Engineer: What surface does this nanobody cover, and on what protein? Here are the sequences.

Target: MDSFDVIISPKALSQLNDYIDYLQYTLLNDQAAYNVWQDALETREQLSKVAGSLKFCAHPQLKKNGYRAIHFMRHRYLMLYRVEGTTAYVDAVYHQLQDYENTFADELKH

Starting binder: EVQLVESGGGLVQAGGSLRLSCVASGITRPYIFMAWYRQPPGNERDWVATIFKIGRIAADSVKGRFTVSRDNAKNTLYLQMNSLEPEDTATYYCWDLQDGIWGQGTLVTVSS

Folding the sequences together gives this model.
């Protein structure tokens, strides 16, 4: 199957929005905000094609729950997602330098 | 399920204005990352403008002429189009990042 529906959770949208708001309103950089927005669109599109072929996260709890990561094409962000049937559910967005696997695994416990 | 319905398209003279609406139904919270795209006759869909939680951005070709806005109480996304040019002739679509859903489109024709 080469095509997946992609659903982005409220949490993932809020995380992405916070990154973009920081660029736009704290750094006053509309171009950077646009570039990250465009990369998010391209990454979502790529995810719809490759969601079933990317490797699982290394953290045992994330792997057990089927989580994988897709990195943004030109920026240091990533989407954590899981596949159910023909749908990829993006449940979080992090900066790749964060300790994102441990952070997200801790959030899953709650 | 989420559904998006655009309206407000029509025939307008160059230099004129139109306001497009996109009503979203089936949502349980305010949408963010909603966008307008357009498809000129015989061409691919092009991005026009996006609204975030607080901010908004627009394509260089429409910057200063088109303004995207949102009324969360009505679950409606708007596109205010001013100083319209014949090159703005297109079917206009709304789209959301959250579910990846398109509306049916509304045709805007700008005559010279």
């Amino acid at each position: 199957m080469d095509s997946f529906d992609v659903i982005i959770s409220p949490k993932a949208l809020s995380q992405l929005n916070d990154y973009i708001d920081y660029l736009q309103y704290t750094l006053l950089n509309d171009q950077a905000a646009y570039n990250v927005w465009q990369d998010a669109l391209e990454t979502r599109e790529q995810l719809s094609k490759v969601a079933g072929s990317l490797k699982f996260c290394a953290h045992p709890q994330l792997k057990k729950n089927g989580y994988r990561a897709i990195h943004f094409m030109r920026h240091r962000y990533l989407m954590l997602y899981r596949v159910e049937g023909t749908t990829a559910y993006v449940d979080a967005v992090y900066h790749q330098l964060q300790d994102y696997e441990n952070t997200f695994a801790d959030e899953l416990k709650h | 399920e989420v559904q998006l319905v655009e309206s407000g398209g029509g025939l307008v003279q160059a230099g004129g204005s139109l306001r497009l609406s996109c009503v979203a139904s089936g949502i349980t919270r305010p949408y963010i990352f909603m966008a307008w795209y357009r498809q000129p006759p015989g061409n691919e869909r092009d991005w026009v403008a996006t609204i975030f939680k607080i901010g908004r951005i627009a394509a260089d070709s429409v910057k200063g002429r088109f303004t995207v806005s949102r009324d969360n109480a009505k679950n409606t996304l708007y596109l205010q189009m001013n100083s319209l040019e014949p090159e703005d002739t297109a079917t206009y679509y709304c789209w959301d990042l959250q579910d990846g859903i398109w509306g049916q489109g509304t045709l805007v024709t700008v005559s010279s």

Analyst: It covers a mostly helical face, plus a short strand, of a bacterial RelE/StbE family addiction module toxin. The target's hydrophobic Leu13, Ile20, Tyr34 and Trp37 lie there among polar residues such as Asn17, Asp21 and Arg44. Numbering is sequential along each chain, with no antibody scheme. All structures and outcomes here come from comparing computed models, not from measurements.

Engineer: The first trial is p.Gly55Ala, in CDR2. What happens?

Analyst: Predicted affinity is about the same. Gly55 only grazes target Asp21, Gln24 and Tyr25, whereas alanine rests against them and makes a backbone hydrogen bond to Asp21. Contacts elsewhere come and go, with binder Leu97 losing its bond to target Arg44, so the changes may cancel. The start remains the running best.

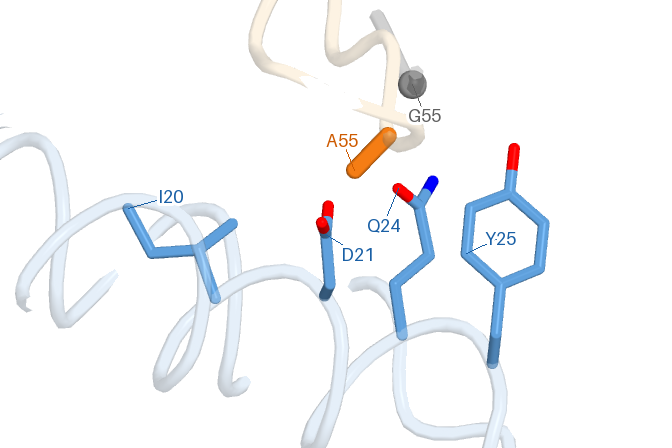
Binder p.Gly55Ala by target Ile20, Asp21, Gln24 and Tyr25, with the old side chain gray, the new one orange and target residues blue. In every panel, a dashed line is a polar contact in that particular model; only those that persist from model to model count as bonds in the text.

Engineer: What about p.Ala35Phe/p.Ile57Lys?

Analyst: It is predicted to bind worse. Ala35 in CDR1 skims target Trp37, while Ile57 in CDR2 lies against target Tyr34 and Trp37. The variant cannot be placed reliably, so its contacts are unknown, but extra bulk or charge may suit those rings poorly.

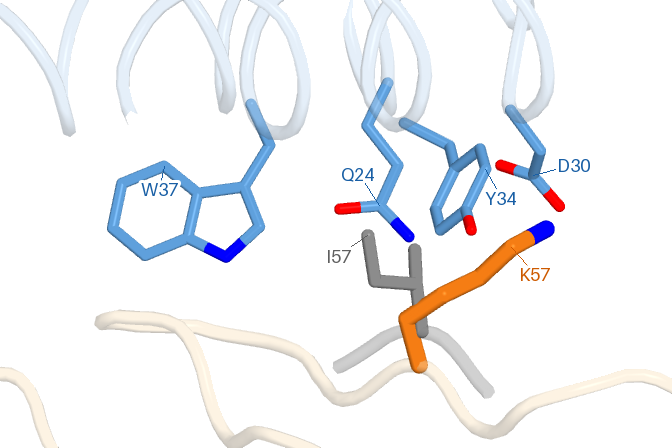
Binder p.Ile57Lys with target Gln24, Asp30, Tyr34 and Trp37.

Engineer: And p.Phe33Tyr/p.Ile54Tyr?

Analyst: A predicted loss. Phe33 in CDR1 nestles among target Leu13, Leu16, Asn17, Ile20 and Trp37, and binder Ile54 touches target Tyr25. The new arrangement is uncertain. A hydroxyl in that largely nonpolar patch could be costly, as could a large ring at 54.

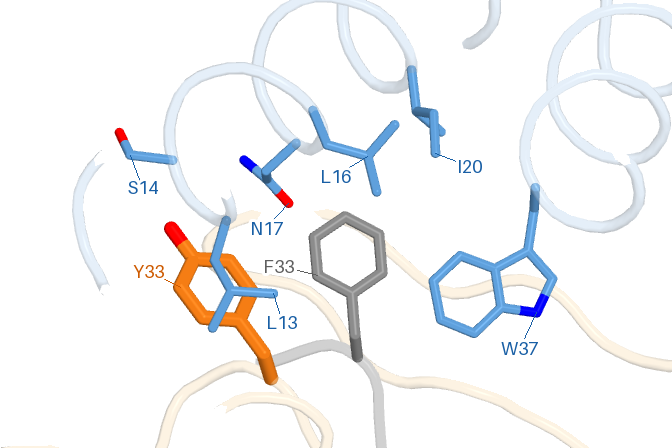
Binder p.Phe33Tyr among target Leu13, Leu16, Asn17, Ile20 and Trp37.

Engineer: How does p.Thr50Asp/p.Phe52Leu fare in CDR2?

Analyst: It is predicted to destabilize the complex. Thr50 hydrogen-bonds to target Trp37, and Phe52 covers that ring and target Ile20. No dependable geometry emerges afterward. Burying a carboxylate beside tryptophan is a plausible penalty, though this trial cannot separate the mutations.

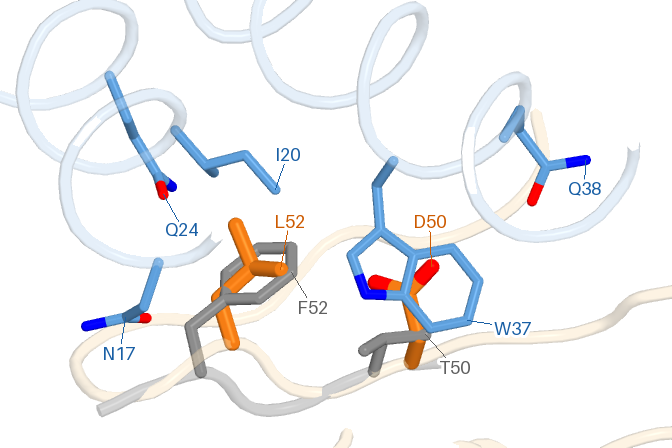
Binder p.Thr50Asp/p.Phe52Leu near target Asn17, Ile20, Trp37 and Gln38.

Engineer: What does p.Phe33Tyr/p.Gly100Asp do?

Analyst: Predicted affinity is lower. The mutations alter Phe33's hydrophobic contact and add charge in CDR3, where Gly100 hardly reaches target Arg44. An acid might seem a natural partner for arginine, but the model is too unsure to show any pairing.

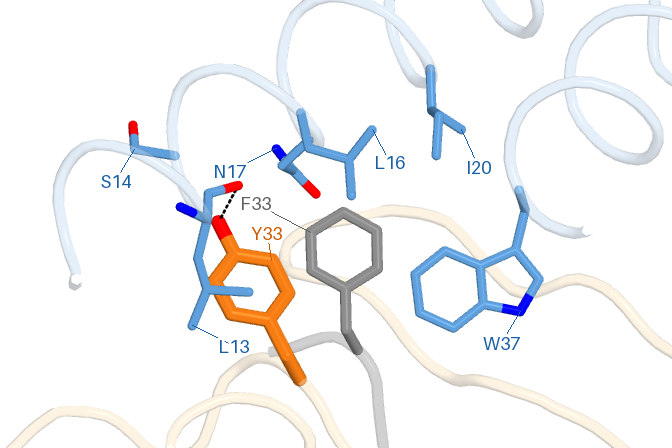
Binder p.Phe33Tyr beside target Leu13, Ser14, Asn17 and Trp37.

Engineer: And p.Gly55Leu/p.Ile57Val?

Analyst: This is predicted to bind worse, with no clear placement. Leucine may crowd target Gln24 and Tyr25, which glycine merely brushes, or the shorter valine may cover less of target Tyr34 and Trp37.

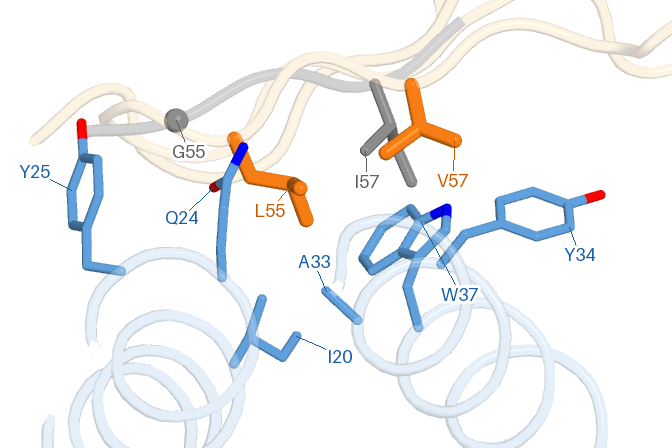
Binder p.Gly55Leu/p.Ile57Val with target Gln24, Tyr25, Tyr34 and Trp37.

Engineer: What comes of p.Phe33Tyr/p.Thr50Lys?

Analyst: A predicted loss. Both original residues touch target Trp37, and their replacements' contacts are unresolved. A long, charged lysine may fit badly where threonine sits. Tyr33 recurs in losing variants, but never alone, so its own effect is unknown.

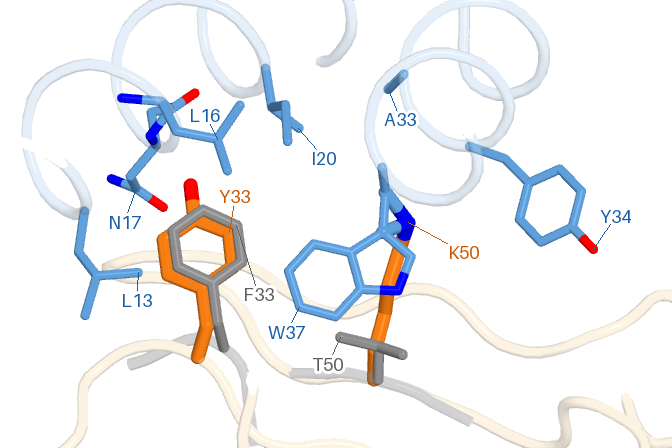
Binder p.Phe33Tyr/p.Thr50Lys near target Leu13, Ile20, Tyr34 and Trp37.

Engineer: How about p.Phe33Arg/p.Ile54Met?

Analyst: It is predicted to destabilize the complex. Arginine brings charge to the position facing target Leu13 and Leu16, and methionine brings flexibility to the one facing target Tyr25. Either could matter, and there is no trustworthy structure to decide.

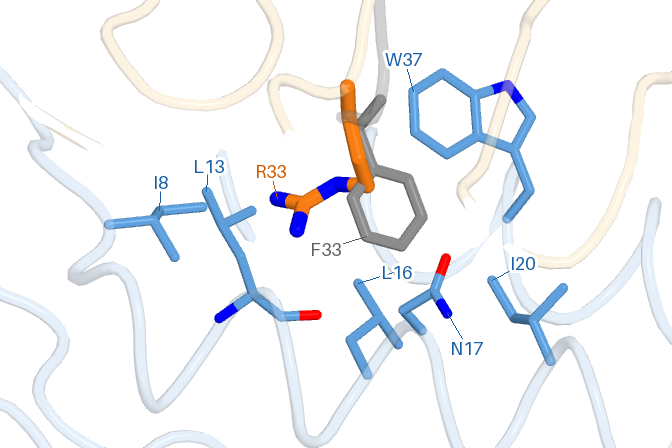
Binder p.Phe33Arg, laid onto the earlier design's pose, with target Leu13, Leu16, Ile20 and Trp37.

Engineer: What about p.Gln98Glu, in CDR3?

Analyst: Predicted affinity is lower. Gln98 bonds backbone to backbone with Ile8 on the target's strand and leans on target Leu13. Glutamate could in principle keep that bond, yet the binder's position becomes uncertain. Since the shapes are similar, charge is the likelier cause.

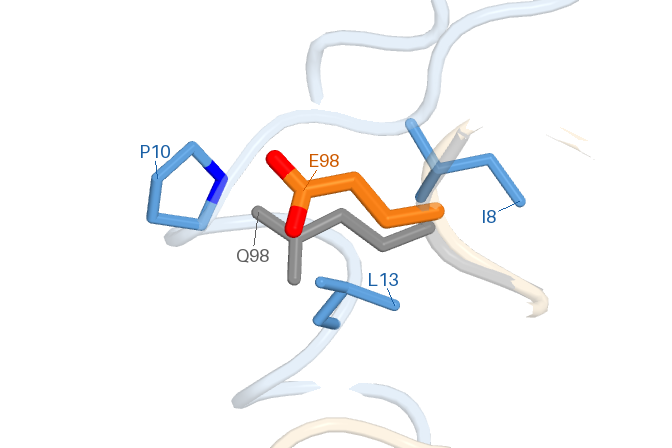
Binder p.Gln98Glu beside target Ile8, Pro10 and Leu13.

Engineer: And p.Arg29Leu/p.Thr50Ile?

Analyst: Predicted binding is essentially unchanged, so neither is kept. Leu29 in CDR1 touches target Pro10 as arginine does. Ile50 trades the hydrogen bond to target Trp37 for nonpolar contact with both Tyr34 and Trp37, suggesting that bond is replaceable. Elsewhere, bonds form to target Tyr34 and Tyr25, while the one to Ile8 disappears.

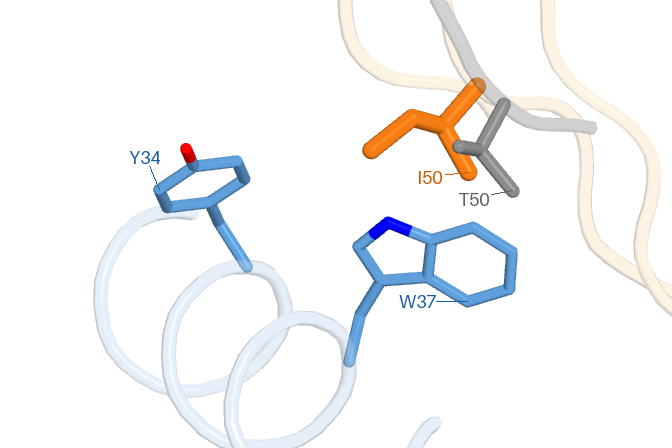
Binder p.Thr50Ile with target Tyr34 and Trp37.

Engineer: What happens with p.Ile32Asn/p.Gly55Pro?

Analyst: It is predicted to bind worse. Ile32 in CDR1 lies against target Leu13 and Asn17, and asparagine offers less hydrophobic surface. Proline may distort CDR2 near target Gln24 and Tyr25. Both are inferences, since the variant has no settled orientation.

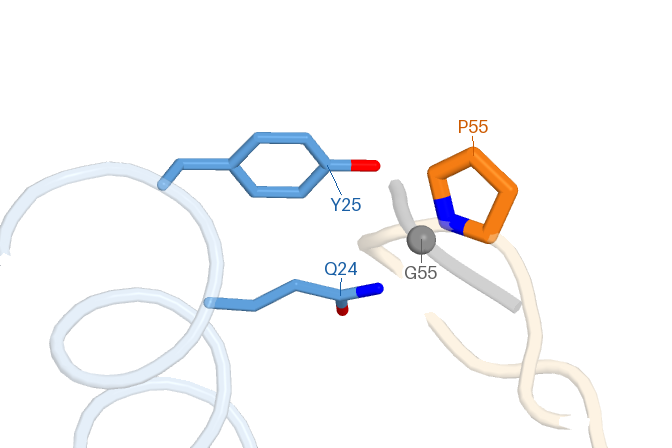
Binder p.Gly55Pro, superimposed on the earlier design's pose, near target Gln24 and Tyr25.

Engineer: And p.Ile54Thr/p.Gly55Ala?

Analyst: A predicted gain, and this becomes the running best. Where Ile54 touches target Tyr25, Thr54 hydrogen-bonds to target Asn17 and Asp21, and both new residues make backbone bonds to Asn17. Binder Arg29 and Phe33 lose touch with target Pro10 and Ile20, respectively. Ala55 alone makes little difference, which points to threonine suiting this polar stretch of helix, at least alongside alanine.

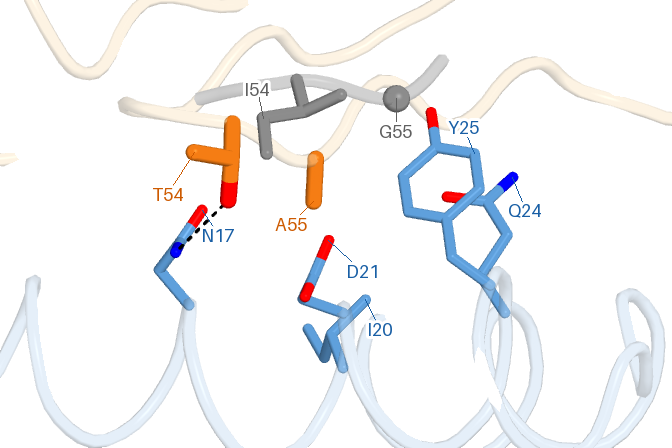
Binder p.Ile54Thr/p.Gly55Ala with target Asn17, Ile20, Asp21 and Tyr25.

Engineer: From there, what does p.Phe33Leu/p.Phe52Ser do?

Analyst: Predicted affinity is far lower. In the running best, Phe33 meets target Leu13, and Phe52 spans target Leu16, Asn17, Ile20 and Trp37. The variant yields no credible complex. Removing both rings probably strips away too much hydrophobic surface.

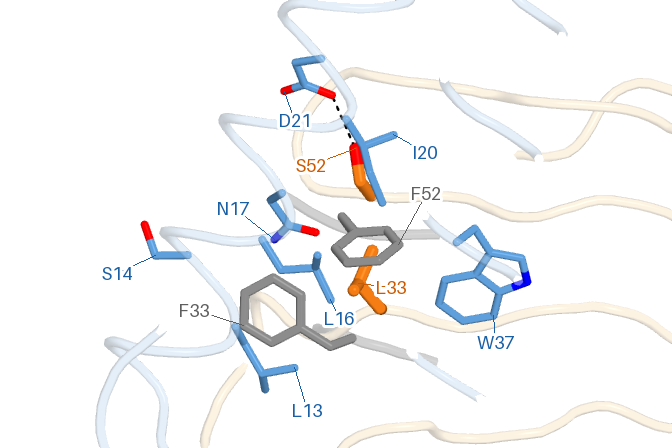
Binder p.Phe33Leu/p.Phe52Ser among target Leu13, Leu16, Asn17, Ile20 and Trp37.

Engineer: How about p.Thr54Ser?

Analyst: It is predicted to bind worse. Serine retains a hydroxyl, but its bonds to target Asn17 and Asp21 cannot be confirmed in so uncertain a model. Threonine's methyl branch may help orient the hydroxyl or steady the loop.

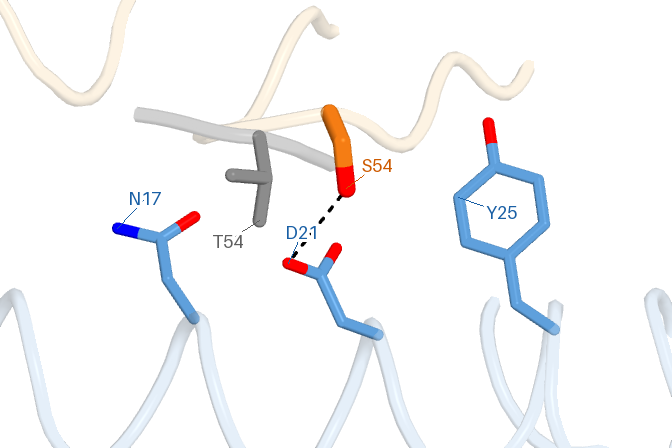
Binder p.Thr54Ser near target Asn17, Asp21 and Tyr25.

Engineer: And p.Phe33His/p.Arg56Lys?

Analyst: A predicted loss, with the new contacts undetermined. Histidine is a more polar neighbor for target Leu13 than phenylalanine. Arg56 in CDR2 makes a backbone bond to target Gln24, which lysine could also make, so position 33 is the likelier cause, though unproven.

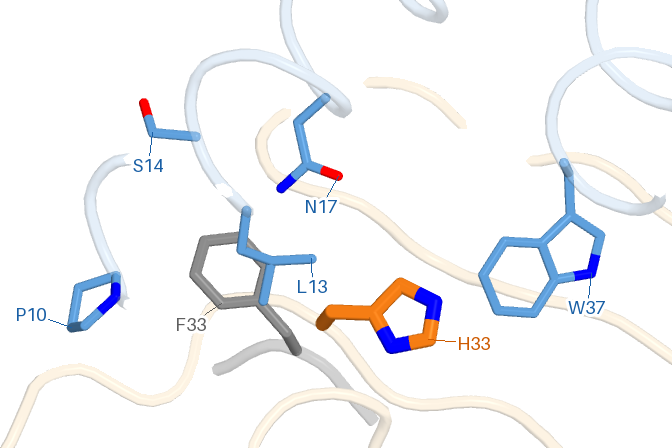
Binder p.Phe33His with target Pro10, Leu13, Ser14 and Trp37.

Engineer: What about p.Gly100Asn?

Analyst: It is predicted to bind far better and is carried forward. Glycine scarcely meets target Arg44, while asparagine hydrogen-bonds to it and to Asp5 on the target's strand. An amide both donates and accepts hydrogen bonds, which plausibly suits this mixed site. Binder Phe33, Trp47 and Ala55 also gain contact with target Ser14, Gln38 and Ile20, respectively.

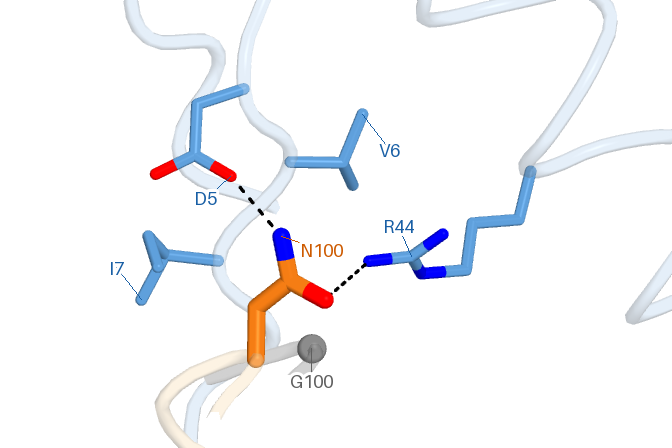
Binder p.Gly100Asn beside target Asp5, Val6, Ile7 and Arg44.

Engineer: How does p.Lys53Leu fare in CDR2?

Analyst: A large predicted loss. Leucine keeps the backbone bond to target Asn17 and touches target Ser14, but cannot reproduce lysine's hydrogen bond to that serine. Binder Asn100 also loses target Asp5, and binder Ala55 loses target Ile20. Lysine's polar tip may help align the wider interface.

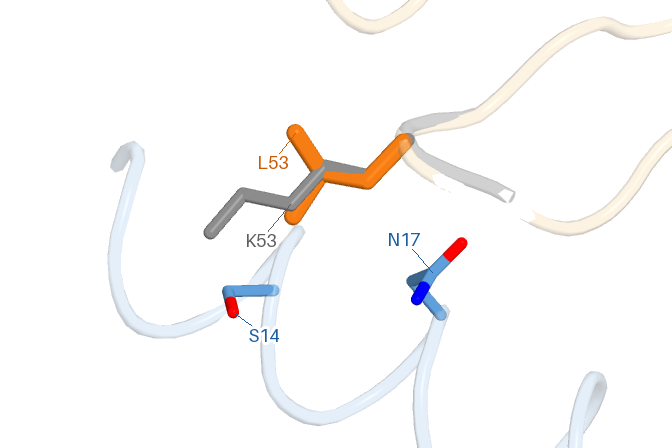
Binder p.Lys53Leu with target Ser14 and Asn17.

Engineer: And p.Phe52Leu/p.Arg56Ile?

Analyst: The pair is predicted to stabilize the complex and joins the running best. Leu52 keeps target Asn17 and Trp37 but gives up Leu16 and Ile20. Ile56 preserves the backbone bond to target Gln24, and binder Phe33 gains target Pro10. These contacts do not readily explain the gain. Leu52's presence here casts suspicion on Asp50 in the earlier pairing, though the backgrounds differ.

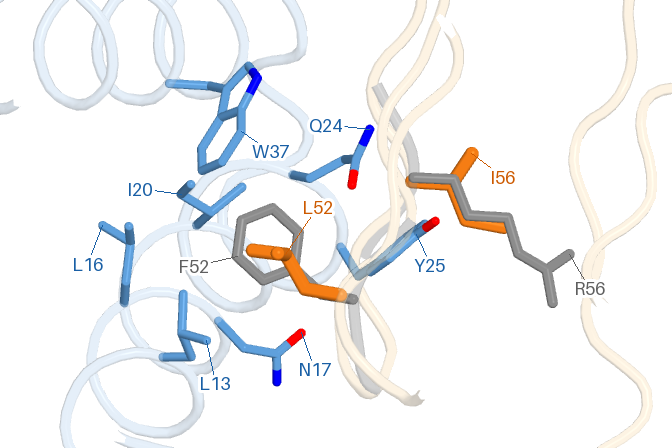
Binder p.Phe52Leu/p.Arg56Ile near target Leu16, Asn17, Ile20, Gln24 and Trp37.

Engineer: What does p.Leu97Met do in CDR3?

Analyst: Predicted affinity holds about level, and leucine stays. Both side chains lie against target Leu13 and Trp37, suggesting either hydrophobic shape serves. A salt bridge between binder framework Lys63 and target Asp30 disappears without evident cost.

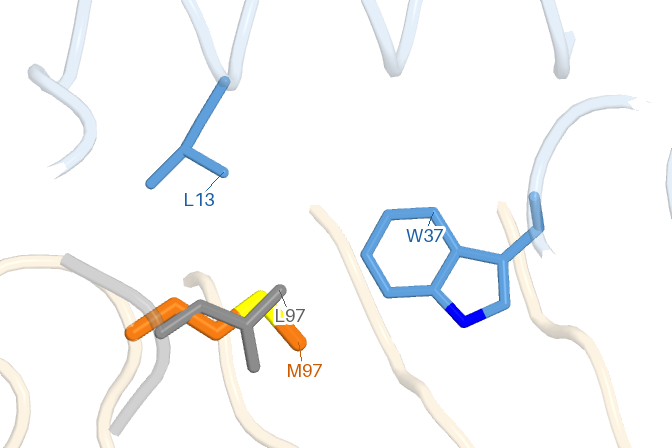
Binder p.Leu97Met with target Leu13 and Trp37.

Engineer: Which design is best overall?

Analyst: The one carrying p.Phe52Leu/p.Ile54Thr/p.Gly55Ala/p.Arg56Ile/p.Gly100Asn. It is predicted to bind far better than the start, with a confidently modelled interface.

Final binder: EVQLVESGGGLVQAGGSLRLSCVASGITRPYIFMAWYRQPPGNERDWVATILKTAIIAADSVKGRFTVSRDNAKNTLYLQMNSLEPEDTATYYCWDLQDNIWGQGTLVTVSS

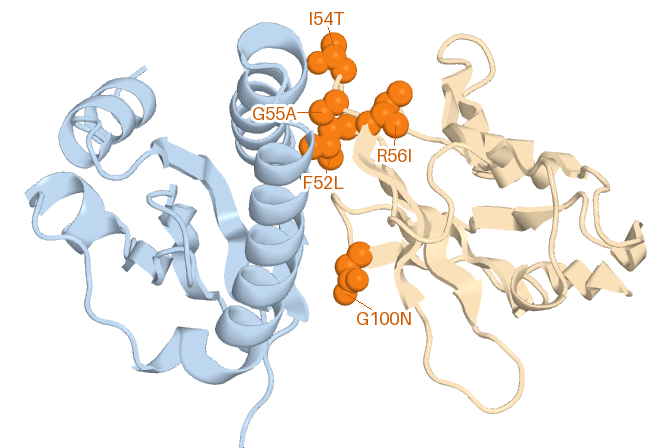
The whole final complex, with the target pale blue, the binder pale orange and side chains that differ from the start as orange spheres.

Engineer: So what does this target want from a binder?

Analyst: The predictions favor a hydrophobic center bordered by hydrogen bonds. Binder Phe33, Trp47, Leu52, Ile57 and Leu97 together cover target Leu13, Ile20, Tyr34 and Trp37, while binder Trp95 lies on target Leu41 and Arg44. Binder position 50 appears to accept threonine or isoleucine, and 97 leucine or methionine.

At the border, they favor binder Lys53 for target Ser14, Thr54 with a small Ala55 for target Asn17 and Asp21, neutral Gln98 along the target's strand, and Asn100 for target Arg44.

They disfavor leucine at binder position 53, serine at 54 and glutamate at 98. Less certainly, because those mutations come in pairs, they argue against replacing Phe33, placing charge at 50 or 57, shrinking 52 to serine, or putting leucine or proline at 55.